# Mutating a nanobody against a YchJ-like protein

The nanobody covers a mixed surface of helices and strands on the YchJ-like middle NTF2-like domain-containing protein from a BD1-7 clade bacterium. Its framework lies along a helix, while CDR2 and CDR3 reach across the neighbouring strands.

Target sequence: MTQSTDQIPCPCHSGQHYPACCGQYHNHSAIPQTAEALMRSRYSAYALGYQMPETCADYLLETSNTPSSERMSLIEYMKQHRWIGLVIIDTSAINADSENAMVEFCALSTPATSYNNQNTNQQLPNQQHERSQFIRRDGRWIYSNGEALKDISFERNALCWCGSGKKYKKCHAL

Starting nanobody: QVQLQESGGGLVQAGGSLRLSCAASGSPISKLSVGWYRQAPGKQREFVAISWLTVTNYAGSVKGRFTISRDNAKNTVYLQMNSLEPEDTAVYYCNVPKTFQFYWGQGTQVTVSA

This is the structural model for those sequences.
């Protein structure tokens, strides 16, 4: 019996299936070639961490400055959160510098205990709007740090943050 | 830019109670995920409790004895610890992640004597 990740759309909303997208980075058959690819792969690890906690935690540790002593705390964090949406906002701020890059994104989450609860599923998800810095170290992109930004208002006629392809007003807008 | 300060630890006899505080500055905590974690000597840091949106959850070992609560006006989260046992001895940390970069403060020591 195979695990359920073989045929899922990639959580990063690239439009590819997980094995051909972020899965290749998580199993080390490829490395991300851009900061955006790294960022998407780290988001996918957070989103799958409750299913594959050790694999995803190890990936997050090896792609950041987080000390290995934080491994169990990271696993517990992933168990308590469900990451349900991602919007890439900007990737262009440091395009001329191949050793540094910035990705601005908004990731959306809800508590794990409320994920299957009908009443709390009608609440707006928590936004993590972040401007993240990435550096190249030994030929690999590494998440260096993040700056928290204010919540954004999603445009009703724009595509929904969940990757469904529907307009926000016809999907997750209240 | 969120800064956290834990306080309220100390020495207490088994069966006693303590109330820990996590005071935040730099950002309102009303919509933030706030967790309590603890680390006993020689052990890895473990989850204790989380308060997020309308939801609370507890580690099985503390359920029924510990209660997490918030005071949004004081920008503070509390952990009320009752019926303390020597196994609850640890440094207690709060965590309020705003980015995917994890930060931990110095924590507050809780020591429960037999």
């Amino acid at each position: 019996m195979t695990q359920s990740t073989d045929q899922i759309p990639c959580p990063c909303h690239s439009g590819q299936h997980y094995p051909a997208c972020c899965g290749q980075y998580h199993n080390h058959s490829a490395i991300p070639q851009t900061a955006e690819a790294l960022m998407r792969s780290r988001y996918s690890a957070y989103a799958l961490g409750y299913q594959m906690p050790e694999t995803c935690a190890d990936y997050l540790l090896e792609t950041s400055n987080t000390p290995s002593s934080e491994r169990m705390s990271l696993i517990e964090y992933m168990k308590q959160h469900r990451w349900i949406g991602l919007v890439i906002i900007d990737t262009s701020a440091i395009n001329a510098d191949s050793e540094n890059a910035m990705v601005e994104f908004c990731a959306l989450s809800t508590p794990a205990t409320s994920y299957n609860n009908q009443n709390t599923n009608q609440q707006l998800p928590n936004q993590q709007h972040e401007r993240s810095q990435f550096i190249r170290r030994d030929g690999r992109w590494i998440y260096s740090n993040g700056e928290a930004l204010k919540d954004i208002s999603f445009e009703r006629n724009a595509l929904c943050w969940c990757g469904s392809g529907k307009k926000y007003k016809k999907c997750h807008a209240l | 830019q969120v800064q956290l300060q834990e306080s309220g630890g100390g020495l207490v006899q088994a069966g006693g109670s303590l109330r820990l505080s996590c005071a935040a500055s730099g950002s309102p905590i009303s919509k933030l995920s706030v967790g309590w974690y603890r680390q006993a000597p020689g052990k890895q840091r473990e989850f204790v409790a989380i308060s997020w949106l309308t939801v609370t959850n507890y580690a099985g070992s503390v359920k029924g004895r510990f209660t997490i609560s918030r005071d949004n006006a004081k920008n503070t989260v509390y952990l009320q610890m009752n019926s303390l046992e020597p196994e609850d001895t640890a440094v207690y940390y709060c965590n309020v992640p705003k980015t995917f970069q994890f930060y931990w403060g110095q924590g507050t020591q809780v020591t429960v004597s037999a």

Numbering runs sequentially along each chain and follows no antibody scheme. Every structure and outcome here comes from computation rather than an assay. Each round mutates the baseline, the best design so far.

1. K31E and V55L alter a CDR1 lysine that grazes target Asn126 and a CDR2 valine resting on target Pro111. The pair ranks far worse, and the nanobody cannot be placed reliably. Either the charge reversal or the extra bulk could be responsible.

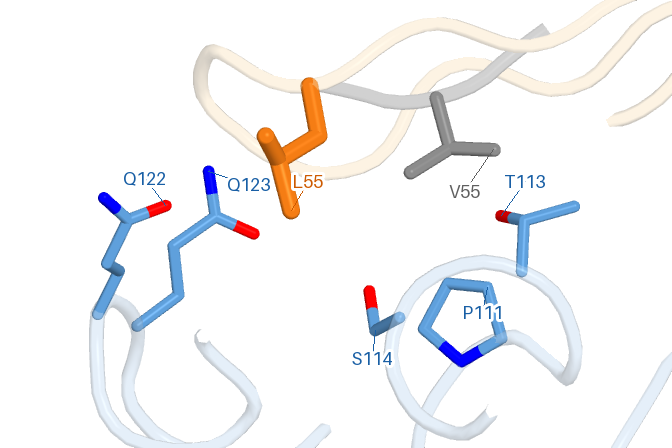
V55L near target Pro111, Thr113 and Ser114, with the old side chain gray, the new one orange and target residues blue. Here and below, any dashes link polar atoms that lie close in one sampled model; the text counts only contacts that most of the models share.

2. T99A trims a CDR3 threonine lying against target Glu130, Gly146, Glu147 and Ala148. This is predicted to destabilize the complex. Alanine makes a backbone hydrogen bond to target Tyr143 but gives up Glu147 and Ala148, and binder Arg45 loses its salt bridge to target Glu70. Threonine probably fills this spot more completely.

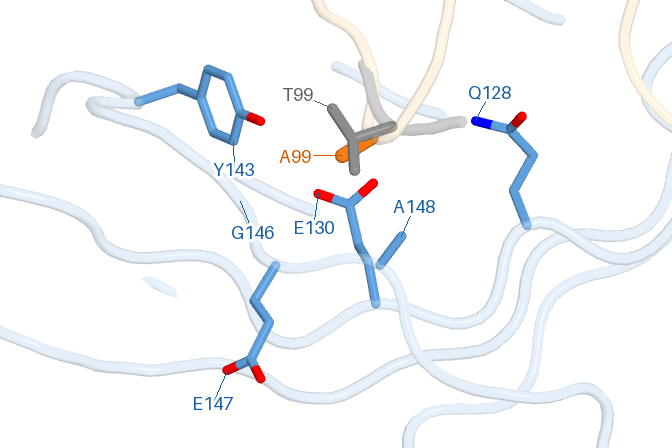
T99A beside target Glu130, Tyr143, Gly146 and Ala148.

3. F100T and F102G replace two CDR3 rings. Binder Phe100 sits among target Tyr46, Trp83, Phe105, Gln128 and Tyr143, while binder Phe102 covers target Leu74 and Tyr77. The variant comes out far behind in the prediction, with no dependable binding mode. Lost hydrophobic burial is the likely cause, though the two mutations cannot be separated.

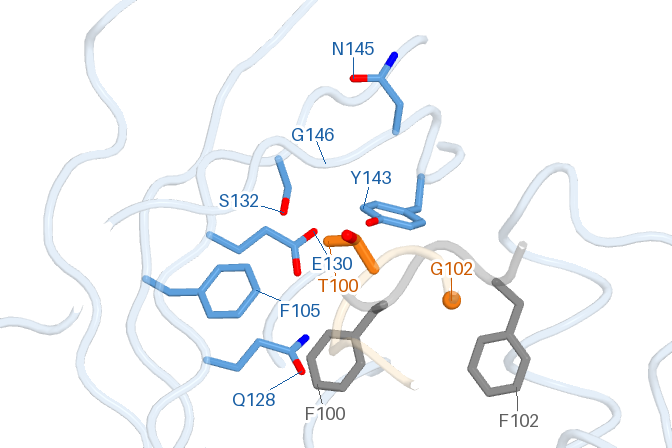
F100T and F102G overlaid on the earlier pose, with target Phe105, Glu130 and Tyr143.

4. T99K puts a long, positive side chain where threonine meets target Glu130 and the stretch from Gly146 to Ala148. It is predicted to diminish binding sharply, and no convincing complex emerges. Despite the nearby glutamates, there may be too little room for lysine.

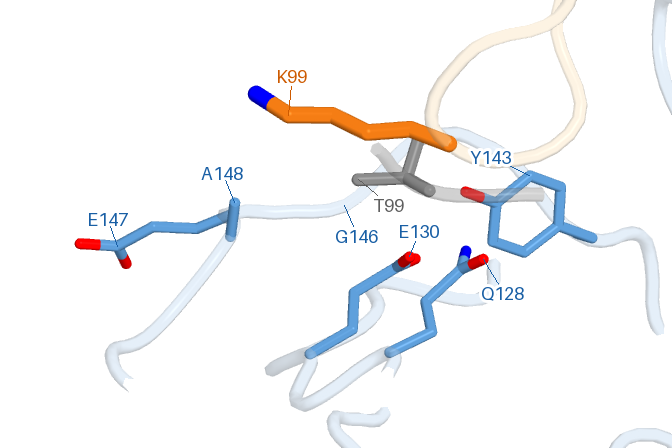
T99K with target Glu130, Gly146, Glu147 and Ala148.

5. F100V and F102D put valine into the target's aromatic cluster and aspartate against its Leu74 and Tyr77. Together they are expected to hurt badly, and the nanobody's placement becomes uncertain. Valine is hydrophobic but perhaps too small, and burying a carboxylate is usually costly.

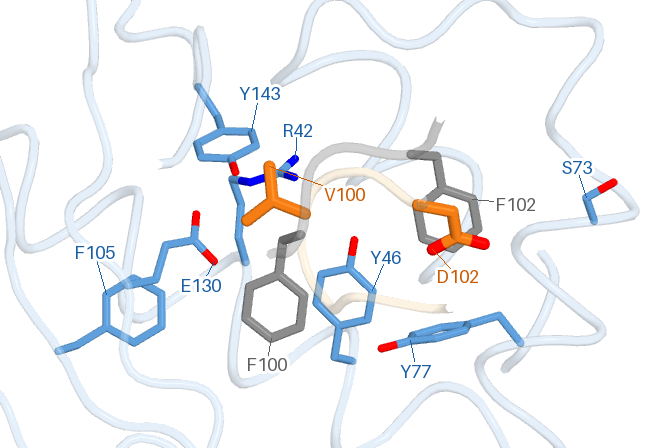
F100V and F102D overlaid on the earlier pose, with target Tyr46, Tyr77 and Phe105.

6. V55S exchanges the valine on target Pro111 for a smaller, polar residue. It ranks better and becomes the baseline. The serine hydrogen-bonds to target Gln80, and binder Ser33, Tyr37 and Ile50 gain contacts with target Tyr77, Ser73 and Gln80, respectively. Some framework contacts go, including the salt bridge to target Glu70. A smaller residue may let the nanobody settle differently along the helix.

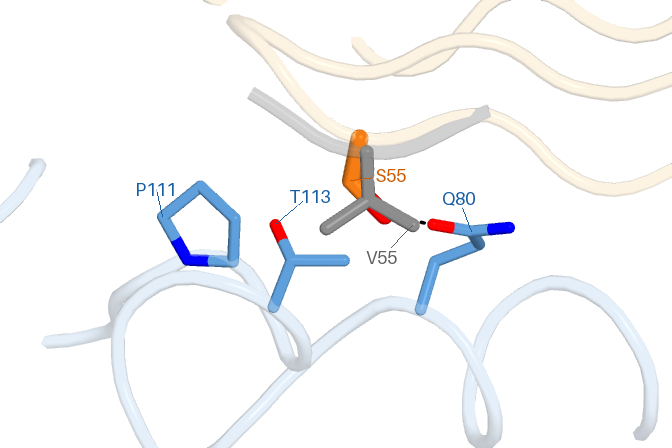
V55S near target Gln80, Pro111 and Thr113, with the old binder overlaid on the new pose.

7. W52H shrinks the CDR2 tryptophan that spans target Gln80, His81, Ser109, Thr110, Pro111 and Asn126. The mutation is predicted to destabilize the complex severely, leaving no trustworthy arrangement. Histidine's smaller, more polar ring presumably cannot cover the same patch.

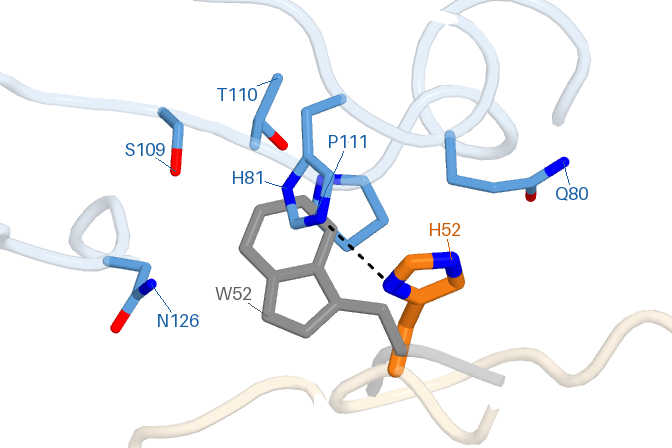
W52H among target His81, Ser109, Pro111 and Asn126.

8. K31R and T54D change a lysine that now touches target Asn126 and pairs with target Asp151, and a CDR2 threonine with no consistent partner. The pair comes out ahead in the prediction, and both are kept. Arginine retains the salt bridge, while the new aspartate only brushes target Pro111 and Ser114. Binder Phe100 also trades target Trp83, Phe105 and Gln128 for Arg42, Leu60 and Ser64. These contacts do not reveal which mutation helps.

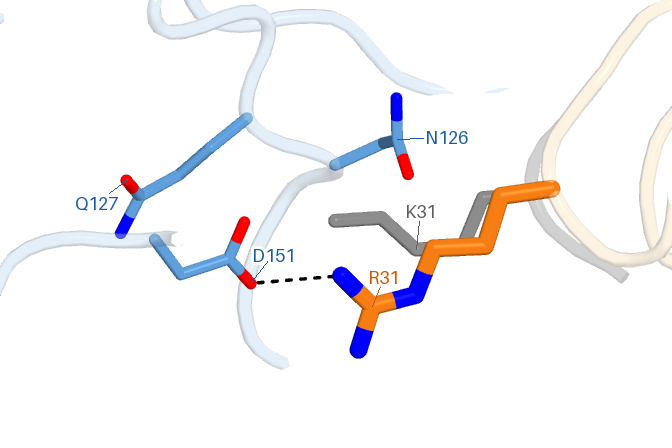
K31R with target Asn126, Gln127 and Asp151.

9. L53N swaps the CDR2 leucine on target Pro111 for a polar residue of similar size. The design ranks far worse. Asparagine makes only glancing contact with target Gln123, and the nanobody shifts, with its Ser33 and Tyr37 losing their helix contacts. Hydrophobic contact with the proline probably helps set the orientation.

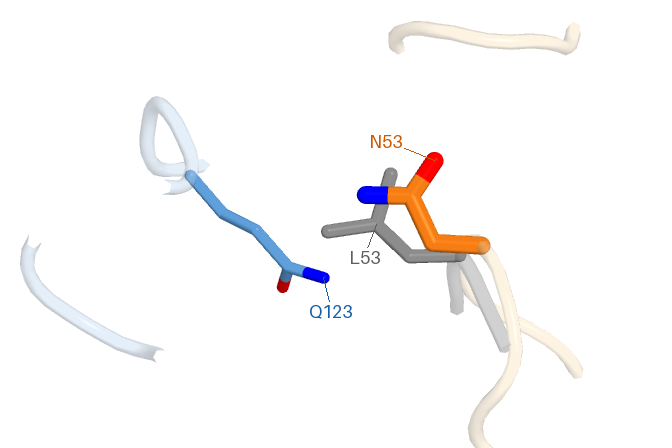
L53N near target Gln123, with the old binder overlaid on the new pose.

10. W52T and L53F remove the indole lying across target His81, Pro111 and their neighbours, and put a ring in place of the leucine that shares Pro111. This is predicted to diminish binding greatly, and no reliable geometry results. A ring next door apparently cannot replace the tryptophan, although phenylalanine may carry its own cost.

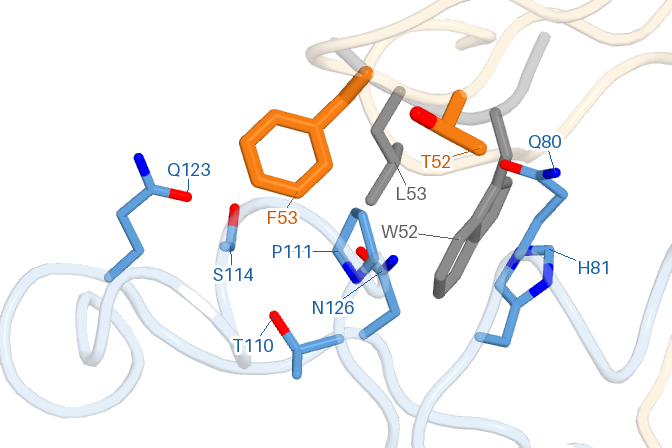
W52T and L53F with target His81, Thr110, Pro111 and Asn126.

11. P97F replaces a CDR3 proline that leans on target Tyr77. The mutation is predicted to boost binding and joins the baseline. Phenylalanine keeps Tyr77 and also reaches target Tyr46, while binder Phe100 returns to target Trp83 and Phe105. The added ring likely joins the two aromatic patches into a more continuous contact.

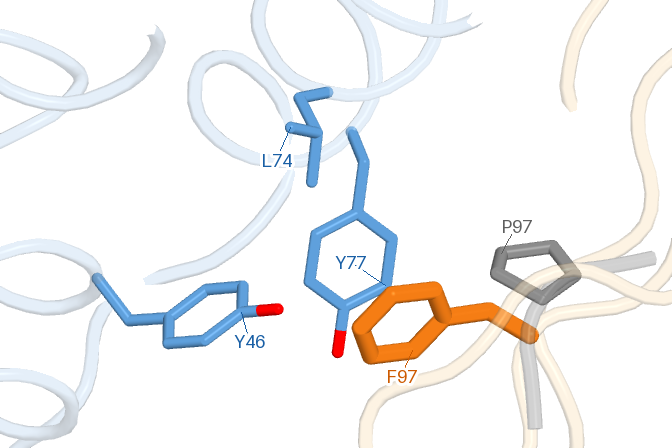
P97F beside target Tyr46, Leu74 and Tyr77.

12. T99P alters the threonine that now contacts target Glu130, Gly146 and Ala148 and makes a backbone hydrogen bond to target Tyr143. It is expected to hurt. Proline touches this strand surface only lightly and the hydrogen bond disappears, although binder Arg31 gains one to the backbone of target Gln127. Like alanine and lysine, proline seems to fit the site less well than threonine.

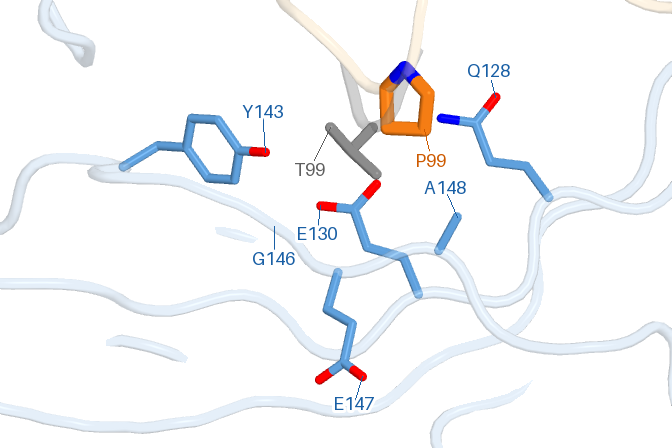
T99P with target Gln128, Glu130, Tyr143 and Ala148.

13. R31Y and I50T replace the arginine bonded to target Asn126 and Asp151 and a CDR2 isoleucine against target Glu76 and Gln80. The ranking is essentially unchanged, so the baseline stays. Both new residues make only faint contact, and binder Ser55 loses its hydrogen bond. New contacts from binder Asn57 to target Gln80 and binder Phe102 to target Tyr77 may compensate.

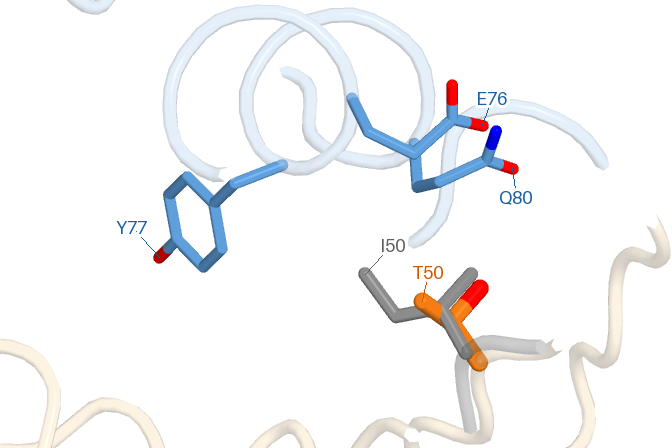
I50T beside target Glu76, Tyr77 and Gln80.

14. S55A removes the hydroxyl from the serine bonded to target Gln80. It comes out level in the prediction and is not kept. Alanine merely skims target Gln80, Pro111 and Thr113, which suggests that serine's advantage over valine owes more to small size than to the hydrogen bond.

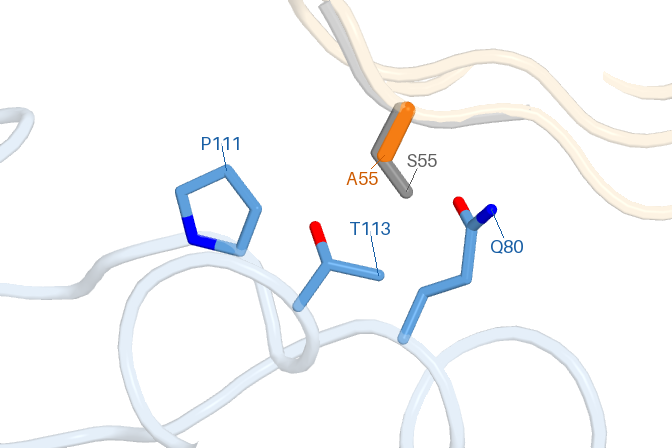
S55A with target Gln80, Pro111 and Thr113.

15. L32K and S33T change a CDR1 leucine with no lasting target contact and the serine against target Tyr77. Predicted binding stays about the same, and neither is carried forward. Lysine finds no steady partner, while threonine keeps Tyr77 and hydrogen-bonds to target His81. Binder Arg31 loses its salt bridge, so gains and losses may cancel.

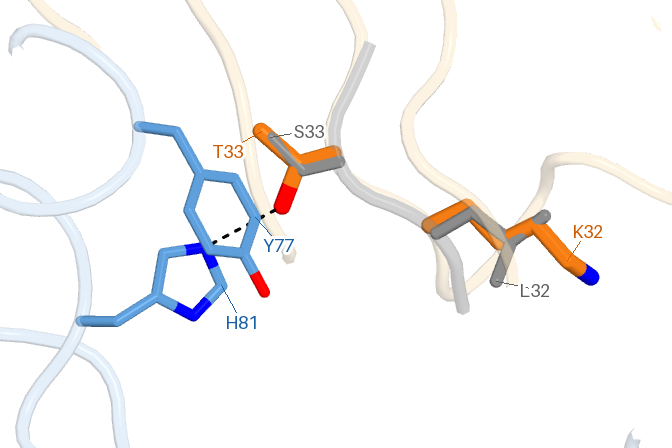
L32K and S33T with target Tyr77 and His81.

The best design is the one from round 11, carrying K31R, T54D, V55S and P97F. It ranks far better than the start, and its interface is predicted with confidence.

Final nanobody: QVQLQESGGGLVQAGGSLRLSCAASGSPISRLSVGWYRQAPGKQREFVAISWLDSTNYAGSVKGRFTISRDNAKNTVYLQMNSLEPEDTAVYYCNVFKTFQFYWGQGTQVTVSA

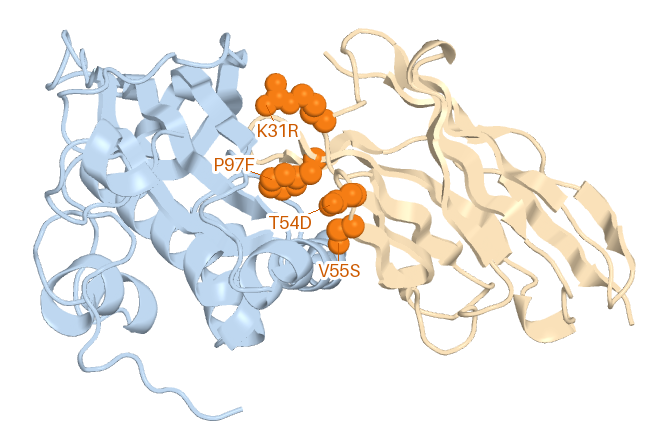
The final complex, with the target pale blue, the binder pale orange and the mutated side chains as orange spheres.

The predictions favor a binder built on aromatic contacts. In CDR3, Phe97 bridges target Tyr46 and Tyr77, Phe100 occupies the cluster around target Trp83 and Phe105, and Phe102 lies against target Leu74, though the last two are only tested together. Binder position 99 prefers threonine to alanine, lysine or proline. In CDR2, the patch around target Pro111 favors a broad tryptophan at 52, a hydrophobic leucine at 53 and a small serine or alanine at 55. Polar links to target Gln80 and Asp151 appear more negotiable. The changes to avoid are shrinking the anchoring rings, making binder position 53 polar, and placing lysine at 99 simply because target glutamates are near.